Side-chain requirements of a nanobody interface with the acetylase RimI

A protein surface that mixes charged and apolar side chains poses a problem of balance: a binder must cover the apolar patches without stripping neighbouring charges of water and leaving them unpaired. The largely helical site considered here is such a surface. It belongs to the ribosomal protein S18 acetylase RimI from the Terrabacteria group, and the binder is a nanobody (VHH).

Target sequence: MHIRRLNPEDAMSFRELRLRALKDHPDAFGTSYEEAANLSIEKTAEKLKPSPDAFVLGAFDEAGKLVGMVGFHREKGMKKRHKGVIWGMYCLPECRGKGVGKALLAEAVKRARKMKGLELITLRVVASNDPAKNLYLSVGFRTWGKEPRSLKIGSRYMDQELMVLDFG

Starting nanobody: QVQLQESGGGLVQAGGSLRLSCVASGRTLSDYTMVWFRQAPGKERKFVAAIRDGATVYAESVKGRFTISRDNAKNTVHLQMNSLKPEDTAVYYCHSYNYLSNEEYWGKGTQVTVSS

Predicted starting complex, target first:
């Protein structure tokens, strides 16, 4: 298994993996399946261009298949640039329990620690998602709050826990 | 059950052209992403091109020279390779996947050799 930054050549597999994630776990992500499905491959490739403030990491199996992902972006604005956000953590079901998610998250944190002036990383996780929360705890994140009714999906609401990793 | 069979490889001089085909059998793959990969001797398998629902993505090294296309009626994907270079020498693999059904298939590959 191999972890690297995604680039525009990965746009097709990234888009399809993300759509799978949104179909499997509509309650876990802020973006809807419909919103992601309407994004063109060209705009998807644009999002994967090299950036000093953002990246998406992919986990690849030995055959070269993209099997997991995690996104990162630095907060925008002069007052917020000390903060980063982890988003879009997902692994295909057949890769769960094999340390793929932890490896992706650890690499994302490692890259974030090297960014000048970045002091902390935040994320949101659905409050009932114990496996994801335990993964984030194992890397050093802690819960600092809970956002009631953070997502609305049809007539259902999902609370999200607000988690932070403070560099120091 | 599903099988992918590549054809159209061979020996060609630099600057020449080849057209690869990959025929799927066992079921229709119209809702799958179809991909070409290549592997040079002693190197890792590399992405070449992908197609799904008419949208295409190419590796930077082949952009403008290679064209992926799909004929759903014949359950076939093609790779038109123009302006071939010795660095294009590799085994070319057809790959098909659908993340929603968690299914994937690989062909056995076809050799392309570009002489200088």
């Amino acid at each position: 298994m191999h972890i690297r930054r995604l680039n525009p050549e990965d746009a097709m597999s990234f888009r399809e993996l993300r759509l799978r994630a949104l179909k499997d776990h509509p309650d876990a992500f802020g973006t809807s399946y419909e919103e992601a499905a309407n994004l063109s491959i060209e705009k998807t490739a644009e999002k994967l261009k090299p950036s000093p403030d953002a990246f998406v990491l992919g986990a690849f199996d030995e055959a070269g298949k993209l099997v997991g992902m995690v996104g990162f972006h630095r907060e925008k604005g002069m007052k917020k640039r000390h903060k980063g956000v982890i988003w879009g953590m997902y692994c295909l079901p057949e890769c769960r329990g094999k340390g793929v998610g932890k490896a992706l998250l650890a690499e994302a944190v490692k890259r974030a620690r090297k960014m000048k002036g970045l002091e902390l990383i935040t994320l949101r996780v659905v409050a009932s998602n114990d496996p994801a929360k335990n993964l984030y705890l194992s890397v050093g994140f802690r819960t600092w709050g809970k956002e009631p009714r953070s997502l609305k999906i049809g007539s259902r609401y999902m609370d999200q826990e607000l988690m932070v990793l403070d560099f120091g | 059950q599903v099988q992918l069979q590549e054809s159209g490889g061979g020996l060609v001089q630099a600057g020449g052209s080849l057209r690869l085909s990959c025929v799927a059998s066992g079921r229709t793959l119209s809702d799958y992403t179809m991909v070409w990969f290549r592997q040079a001797p002693g190197k890792e398998r590399k992405f070449v091109a992908a197609i799904r629902d008419g949208a295409t993505v190419y590796a930077e090294s082949v952009k403008g020279r290679f064209t992926i296309s799909r004929d759903n009626a014949k359950n076939t994907v093609h790779l038109q390779m123009n302006s071939l270079k010795p660095e294009d020498t590799a085994v070319y693999y057809c790959h098909s996947y659908n993340y929603l059904s968690n299914e994937e298939y690989w062909g056995k590959g076809t050799q392309v050799t570009v002489s200088s």

All structures and changes in binding described here are computed, and none has been checked by experiment. Residues are numbered sequentially along each chain, not by an antibody scheme.

In the starting model, the binder's CDR2 loop lies against target Glu9, Met12 and Ile41, and its Arg52 forms a salt bridge with target Glu16. The CDR3 loop follows the target's helical face from Ser13 to Lys23 and reaches the target loop around Lys65. Each candidate is made from, and compared with, the best design so far, called the reference.

1. The substitution p.Glu104Phe, in CDR3, scores far above the starting design. The binder's glutamate forms a salt bridge with target Lys65 but also lies near the like charge of target Asp61. Phenylalanine gives up the ion pair and still rests against Lys65, plausibly relieving repulsion while offering a flat face to the lysine's methylene groups. Elsewhere, binder Thr33 and the backbone of binder Tyr99 gain hydrogen bonds to target Glu16, and Tyr99 trades contact with Lys65 for contact with target Ser13. This candidate becomes the reference.

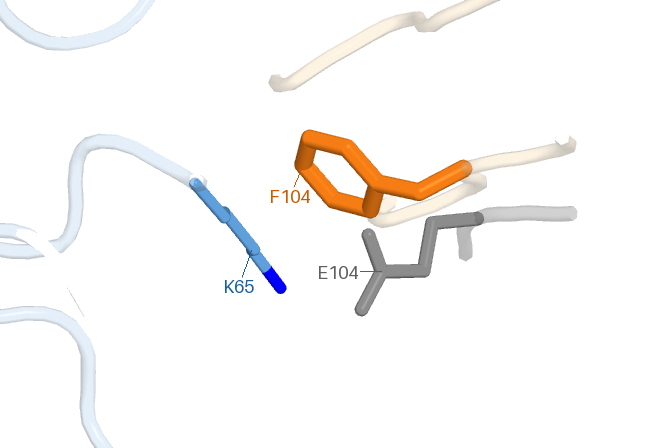
The p.Glu104Phe site with target Lys65; in the close-ups the old side chain is gray, the new one orange and target residues blue. Each close-up shows one of several predicted models, with close polar atoms joined by dashes; the discussion ignores those that don't recur across predictions.

2. With p.Asn102Asp, also in CDR3, predicted affinity is far lower. In the reference, binder Asn102 lies against target Arg20 and hydrogen-bonds to it, whereas aspartate makes no persistent contact with the target. A carboxylate might seem a natural partner for arginine, but no such pair forms, perhaps because target Glu94 is nearby or because the charge is costly to desolvate. Asparagine is retained.

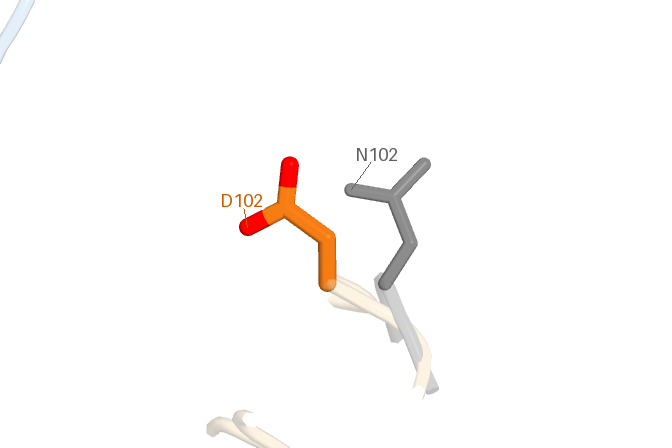
The p.Asn102Asp site, with the old binder laid onto the new pose and no target residue near enough to draw.

3. In CDR2, p.Ala59Tyr is predicted to be deleterious. Binder Ala59 only grazes target Glu9, and the larger tyrosine packs against it. The added contact does not explain the loss, although it shows that covering more of the target need not improve a design. The reference is unchanged.

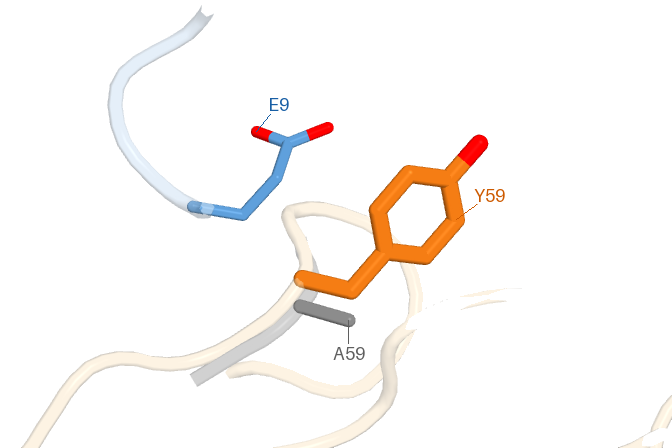
The p.Ala59Tyr substitution beside target Glu9.

4. The candidate carrying p.Tyr99Val is predicted to bind far worse. Binder Tyr99, in CDR3, sits among target Ser13, Glu16, Leu17, Arg20, Leu66 and Leu92. Its backbone hydrogen-bonds to Glu16 and Arg20, and its hydroxyl to the backbone of Leu66. With valine, the binder cannot be placed reliably on the target. A short, branched side chain presumably cannot fill this recess or reach its polar partner, and tyrosine stays.

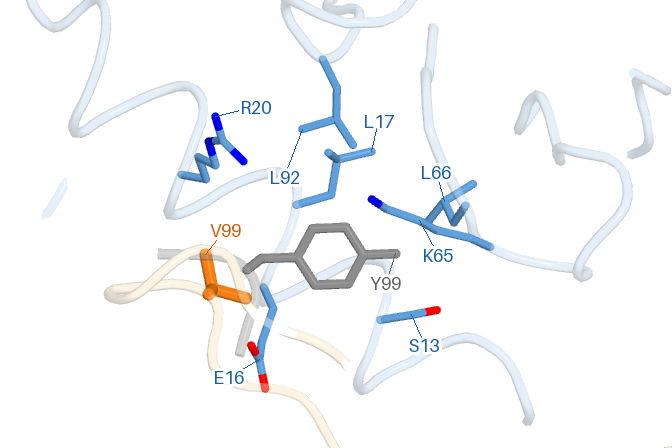
The p.Tyr99Val variant laid onto the reference pose, with target residues including Glu16, Leu17, Arg20, Leu66 and Leu92.

5. Adding a hydroxyl through p.Phe104Tyr gives a candidate that scores below the reference. Either ring lies against target Lys65, but binder Tyr99 now loses its contact with target Ser13. The hydroxyl gains no hydrogen bond to the target, so it may carry a desolvation cost or shift CDR3 without compensation. Phenylalanine is kept.

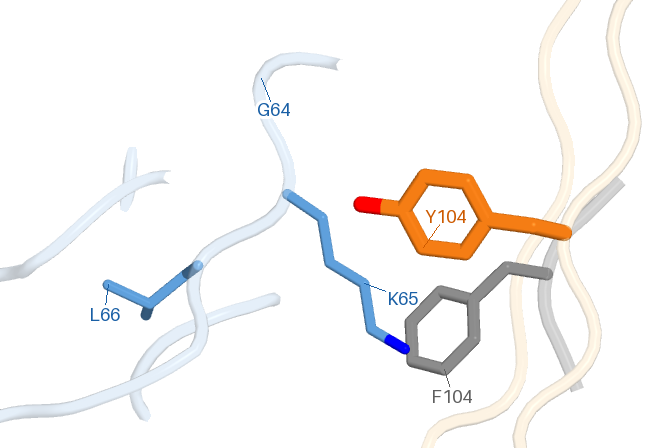
The p.Phe104Tyr substitution with target Gly64, Lys65 and Leu66.

6. At the same position, p.Phe104Val is predicted to be strongly deleterious. The ring that meets target Lys65 is removed, and the model no longer settles on a binding orientation. Valine is uncharged and apolar like phenylalanine, which suggests that the benefit of binder Phe104 depends on size or shape as well as on removal of the original charge. The substitution is discarded.

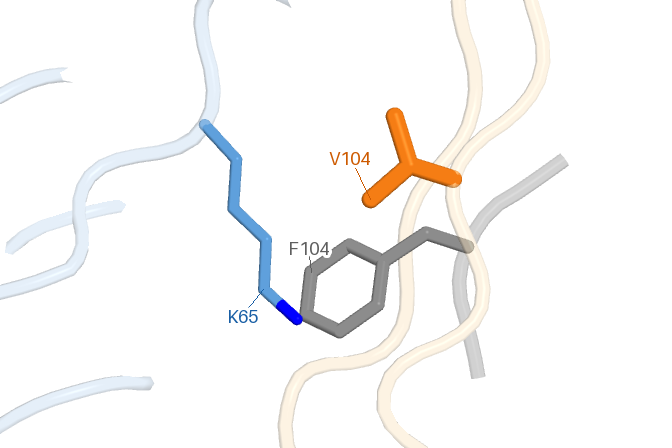
The p.Phe104Val substitution beside target Lys65.

7. In CDR1, p.Thr33Leu scores far below the reference. Binder Thr33 touches target Met12 and hydrogen-bonds to target Glu16, serving an apolar and a charged neighbour with one small side chain. The leucine variant yields no dependable model of the complex. Loss of the hydroxyl and added bulk are both plausible causes, and threonine remains.

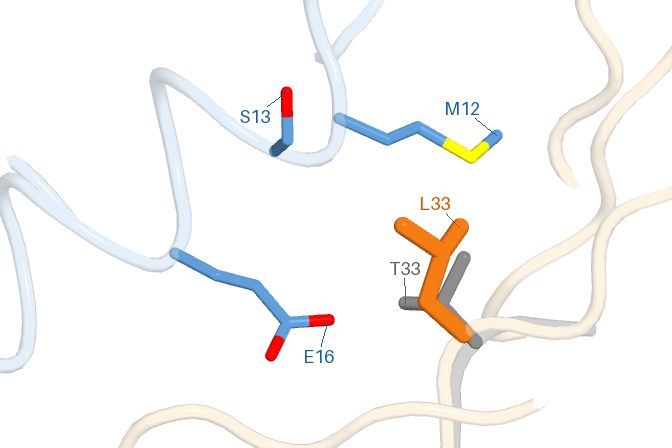
The p.Thr33Leu variant superposed on the reference pose, with target Met12, Ser13 and Glu16.

8. For p.Thr33Ile, predicted affinity is lower than that of the reference. Isoleucine contacts target Met12 and Glu16 but cannot supply threonine's hydrogen bond. Binder Tyr99 also loses its contact with target Ser13 and its backbone hydrogen bond to Glu16, while binder Arg52 comes near the like charge of target Arg15. Sharing threonine's β-branched shape may make isoleucine less disruptive than leucine, but it is not carried forward.

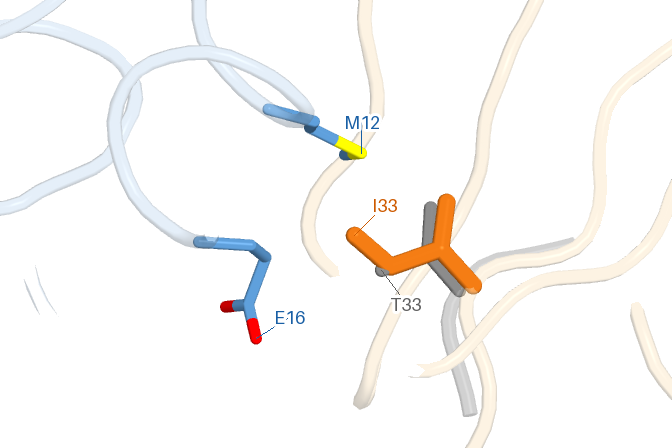
The p.Thr33Ile substitution with target Met12 and Glu16.

9. The p.Asn102Gly candidate is predicted to bind worse. Without the amide side chain, the binder's hydrogen bond and packing at target Arg20 dwindle to a marginal contact, and glycine may also loosen CDR3. Together with the aspartate result, this suggests that a neutral hydrogen-bonding group suits the position. The reference keeps Asn102.

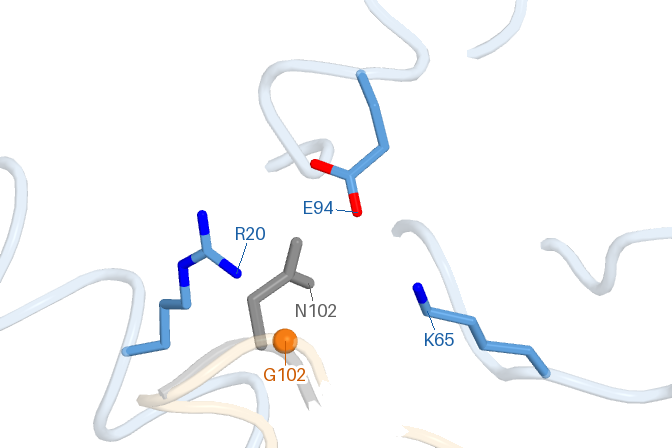
The p.Asn102Gly site with target Arg20, Lys65 and Glu94.

10. Introducing p.Leu100Glu into CDR3 makes predicted affinity far lower. Binder Leu100 rests against target Arg20, Lys23 and Tyr33, whereas the glutamate variant has no well-defined position on the target. Although arginine and lysine end in positive charges, their stems are hydrocarbon. Leucine probably exploits these stems and the tyrosine ring, a surface that would suit a carboxylate poorly, and it is retained.

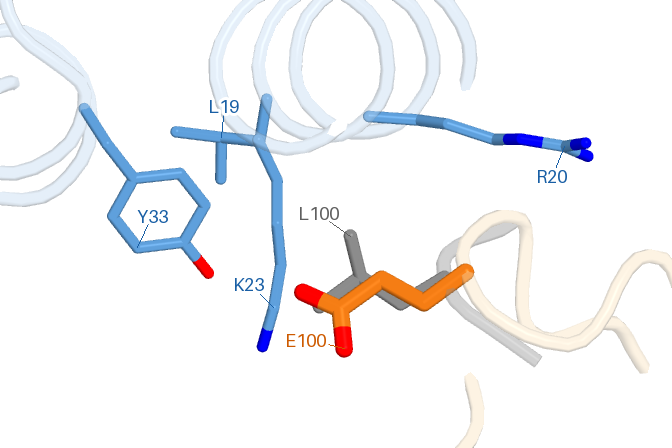
The p.Leu100Glu variant laid onto the reference pose, with target Leu19, Arg20, Lys23 and Tyr33.

11. The CDR2 substitution p.Ala55Pro is predicted to be strongly deleterious. Binder Ala55 makes an apolar contact with target Ile41, and with proline the arrangement of the complex becomes uncertain. Proline is also apolar, but it restricts backbone angles and lacks an amide hydrogen, so distortion of the loop is a reasonable inference. Alanine stays.

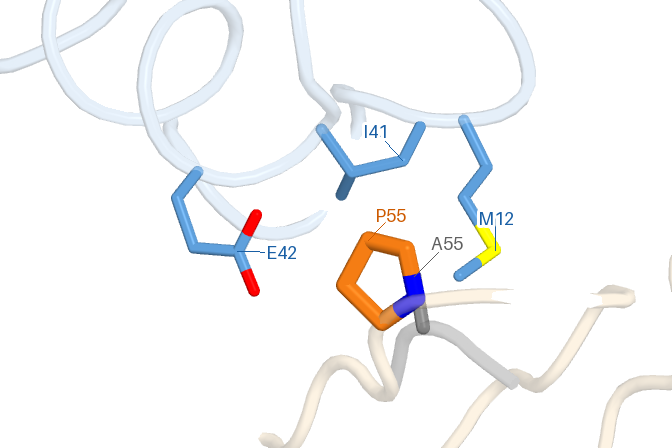
The p.Ala55Pro variant superposed on the reference pose, with target Met12, Ile41 and Glu42.

12. With p.Tyr99Gly, the design scores far below the reference. Glycine removes both the ring lodged against target Leu17, Leu66 and Leu92 and the hydroxyl bonded to the Leu66 backbone, and no reliable complex emerges. Glycine and valine could both make main-chain hydrogen bonds in principle, so their results suggest that the tyrosine side chain is what anchors this part of CDR3. The reference stands.

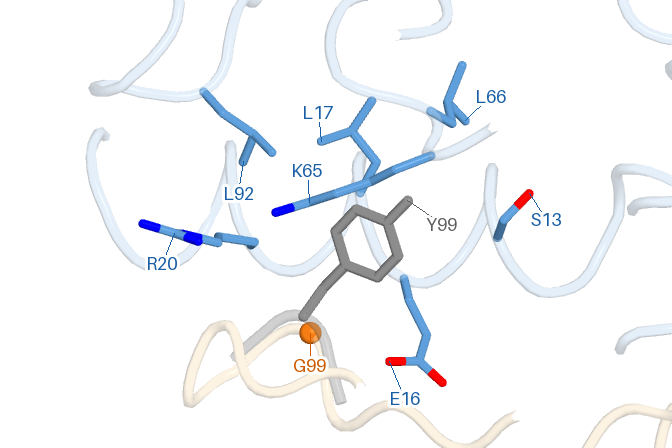
The p.Tyr99Gly variant laid onto the reference pose, with target residues including Ser13, Leu17, Arg20, Leu66 and Leu92.

13. The candidate bearing p.Phe104Ile is predicted to bind far worse. In place of a complex with the binder's ring against target Lys65, the model offers no trustworthy arrangement. Isoleucine is larger than valine yet fares similarly, which points to a preference for a flat aromatic surface, a poor tolerance of β-branching, or both. Phe104 is preserved.

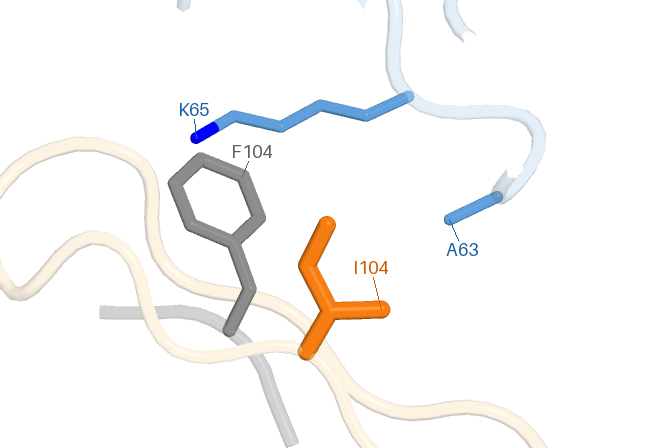
The p.Phe104Ile substitution with target Ala63 and Lys65.

14. In CDR3, p.Tyr97Asp gives a far lower predicted affinity. Binder Tyr97 lies across target Ser13 and Glu16 and hydrogen-bonds to the Ser13 backbone, while the aspartate variant cannot be positioned with confidence. The likely explanation is that it removes the ring's packing surface and brings a negative charge close to Glu16. It is not adopted.

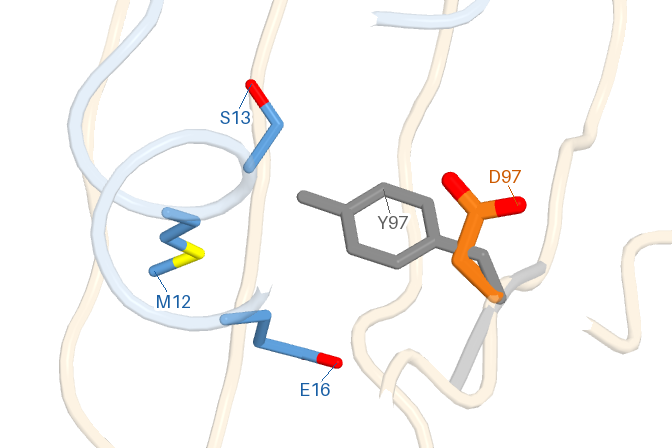
The p.Tyr97Asp variant superposed on the reference pose, with target Met12, Ser13 and Glu16.

15. At the same position, p.Tyr97Phe is predicted to be beneficial. The hydrogen bond to the backbone of target Ser13 disappears, but the ring keeps its contacts with target Ser13 and Glu16 and now also meets target Met12. Backbone groups in a helix are usually already hydrogen-bonded, so the hydroxyl may contribute less than the new packing against methionine. This candidate, carrying both Phe97 and Phe104, becomes the reference.

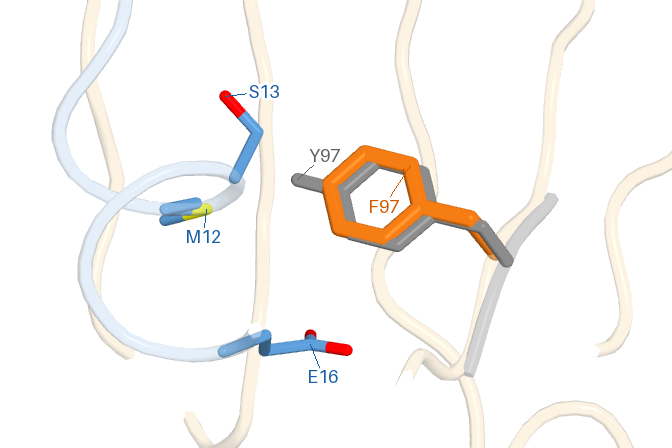
The p.Tyr97Phe substitution with target Met12, Ser13 and Glu16.

16. Applied to the new reference, p.Phe104Ile scores far below it. Binder Phe104 still lies against target Lys65 in this background, and isoleucine again leaves the binding orientation unresolved. The preference for a ring at position 104 thus appears to hold with either tyrosine or phenylalanine at position 97. The reference is unchanged.

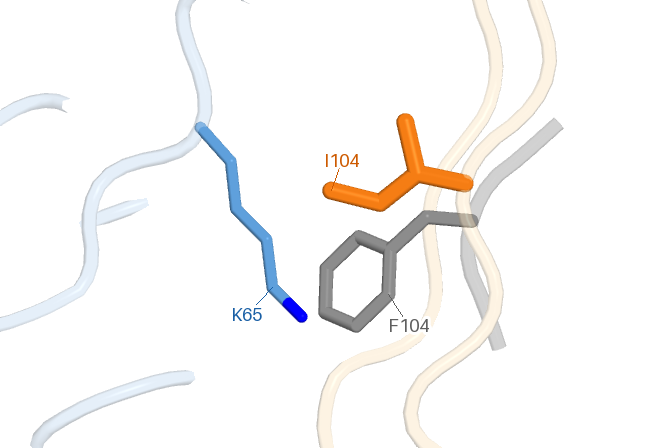
The p.Phe104Ile substitution beside target Lys65.

The best design overall is p.Tyr97Phe/p.Glu104Phe. It is predicted to bind far better than the starting nanobody, and its interface is modelled with confidence.

Final nanobody: QVQLQESGGGLVQAGGSLRLSCVASGRTLSDYTMVWFRQAPGKERKFVAAIRDGATVYAESVKGRFTISRDNAKNTVHLQMNSLKPEDTAVYYCHSFNYLSNEFYWGKGTQVTVSS

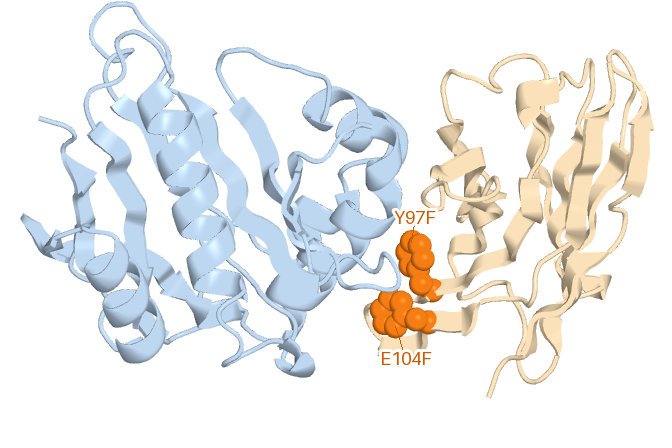
The whole final complex, with the target in pale blue, the binder in pale orange and the substituted side chains, Phe97 and Phe104, as orange spheres.

Taken together, the predictions favor a binder that presents aromatic CDR3 side chains to this site. Binder Tyr99 is central, with its ring among target Leu17, Leu66 and Leu92 and its hydroxyl paired with the target backbone. At binder position 97, over target Met12, Ser13 and Glu16, and at position 104, against target Lys65, phenylalanine is preferred to tyrosine. Position 100 is well served by an apolar leucine against target Arg20 and Lys23.

Around these residues, the predictions favor small, neutral hydrogen-bonding side chains: binder Thr33 for target Glu16 and binder Asn102 for target Arg20. Alanine is preferred to the alternatives tried at binder positions 55 and 59. The modelled interface also includes binder Phe47 against target Glu9, binder Ala50 and Val57 against target Met12, and the salt bridge from binder Arg52 to target Glu16, although no candidate tests these.

The predictions disfavor acidic residues at binder positions 97, 100, 102 and 104, even where a basic target residue is close. They also weigh against replacing the CDR3 rings with smaller side chains, adding bulk at positions 33 and 59, and placing proline at 55 or glycine at 102. Despite its many charges, this surface appears in the models to be best matched by well-fitted apolar packing supported by selected polar contacts.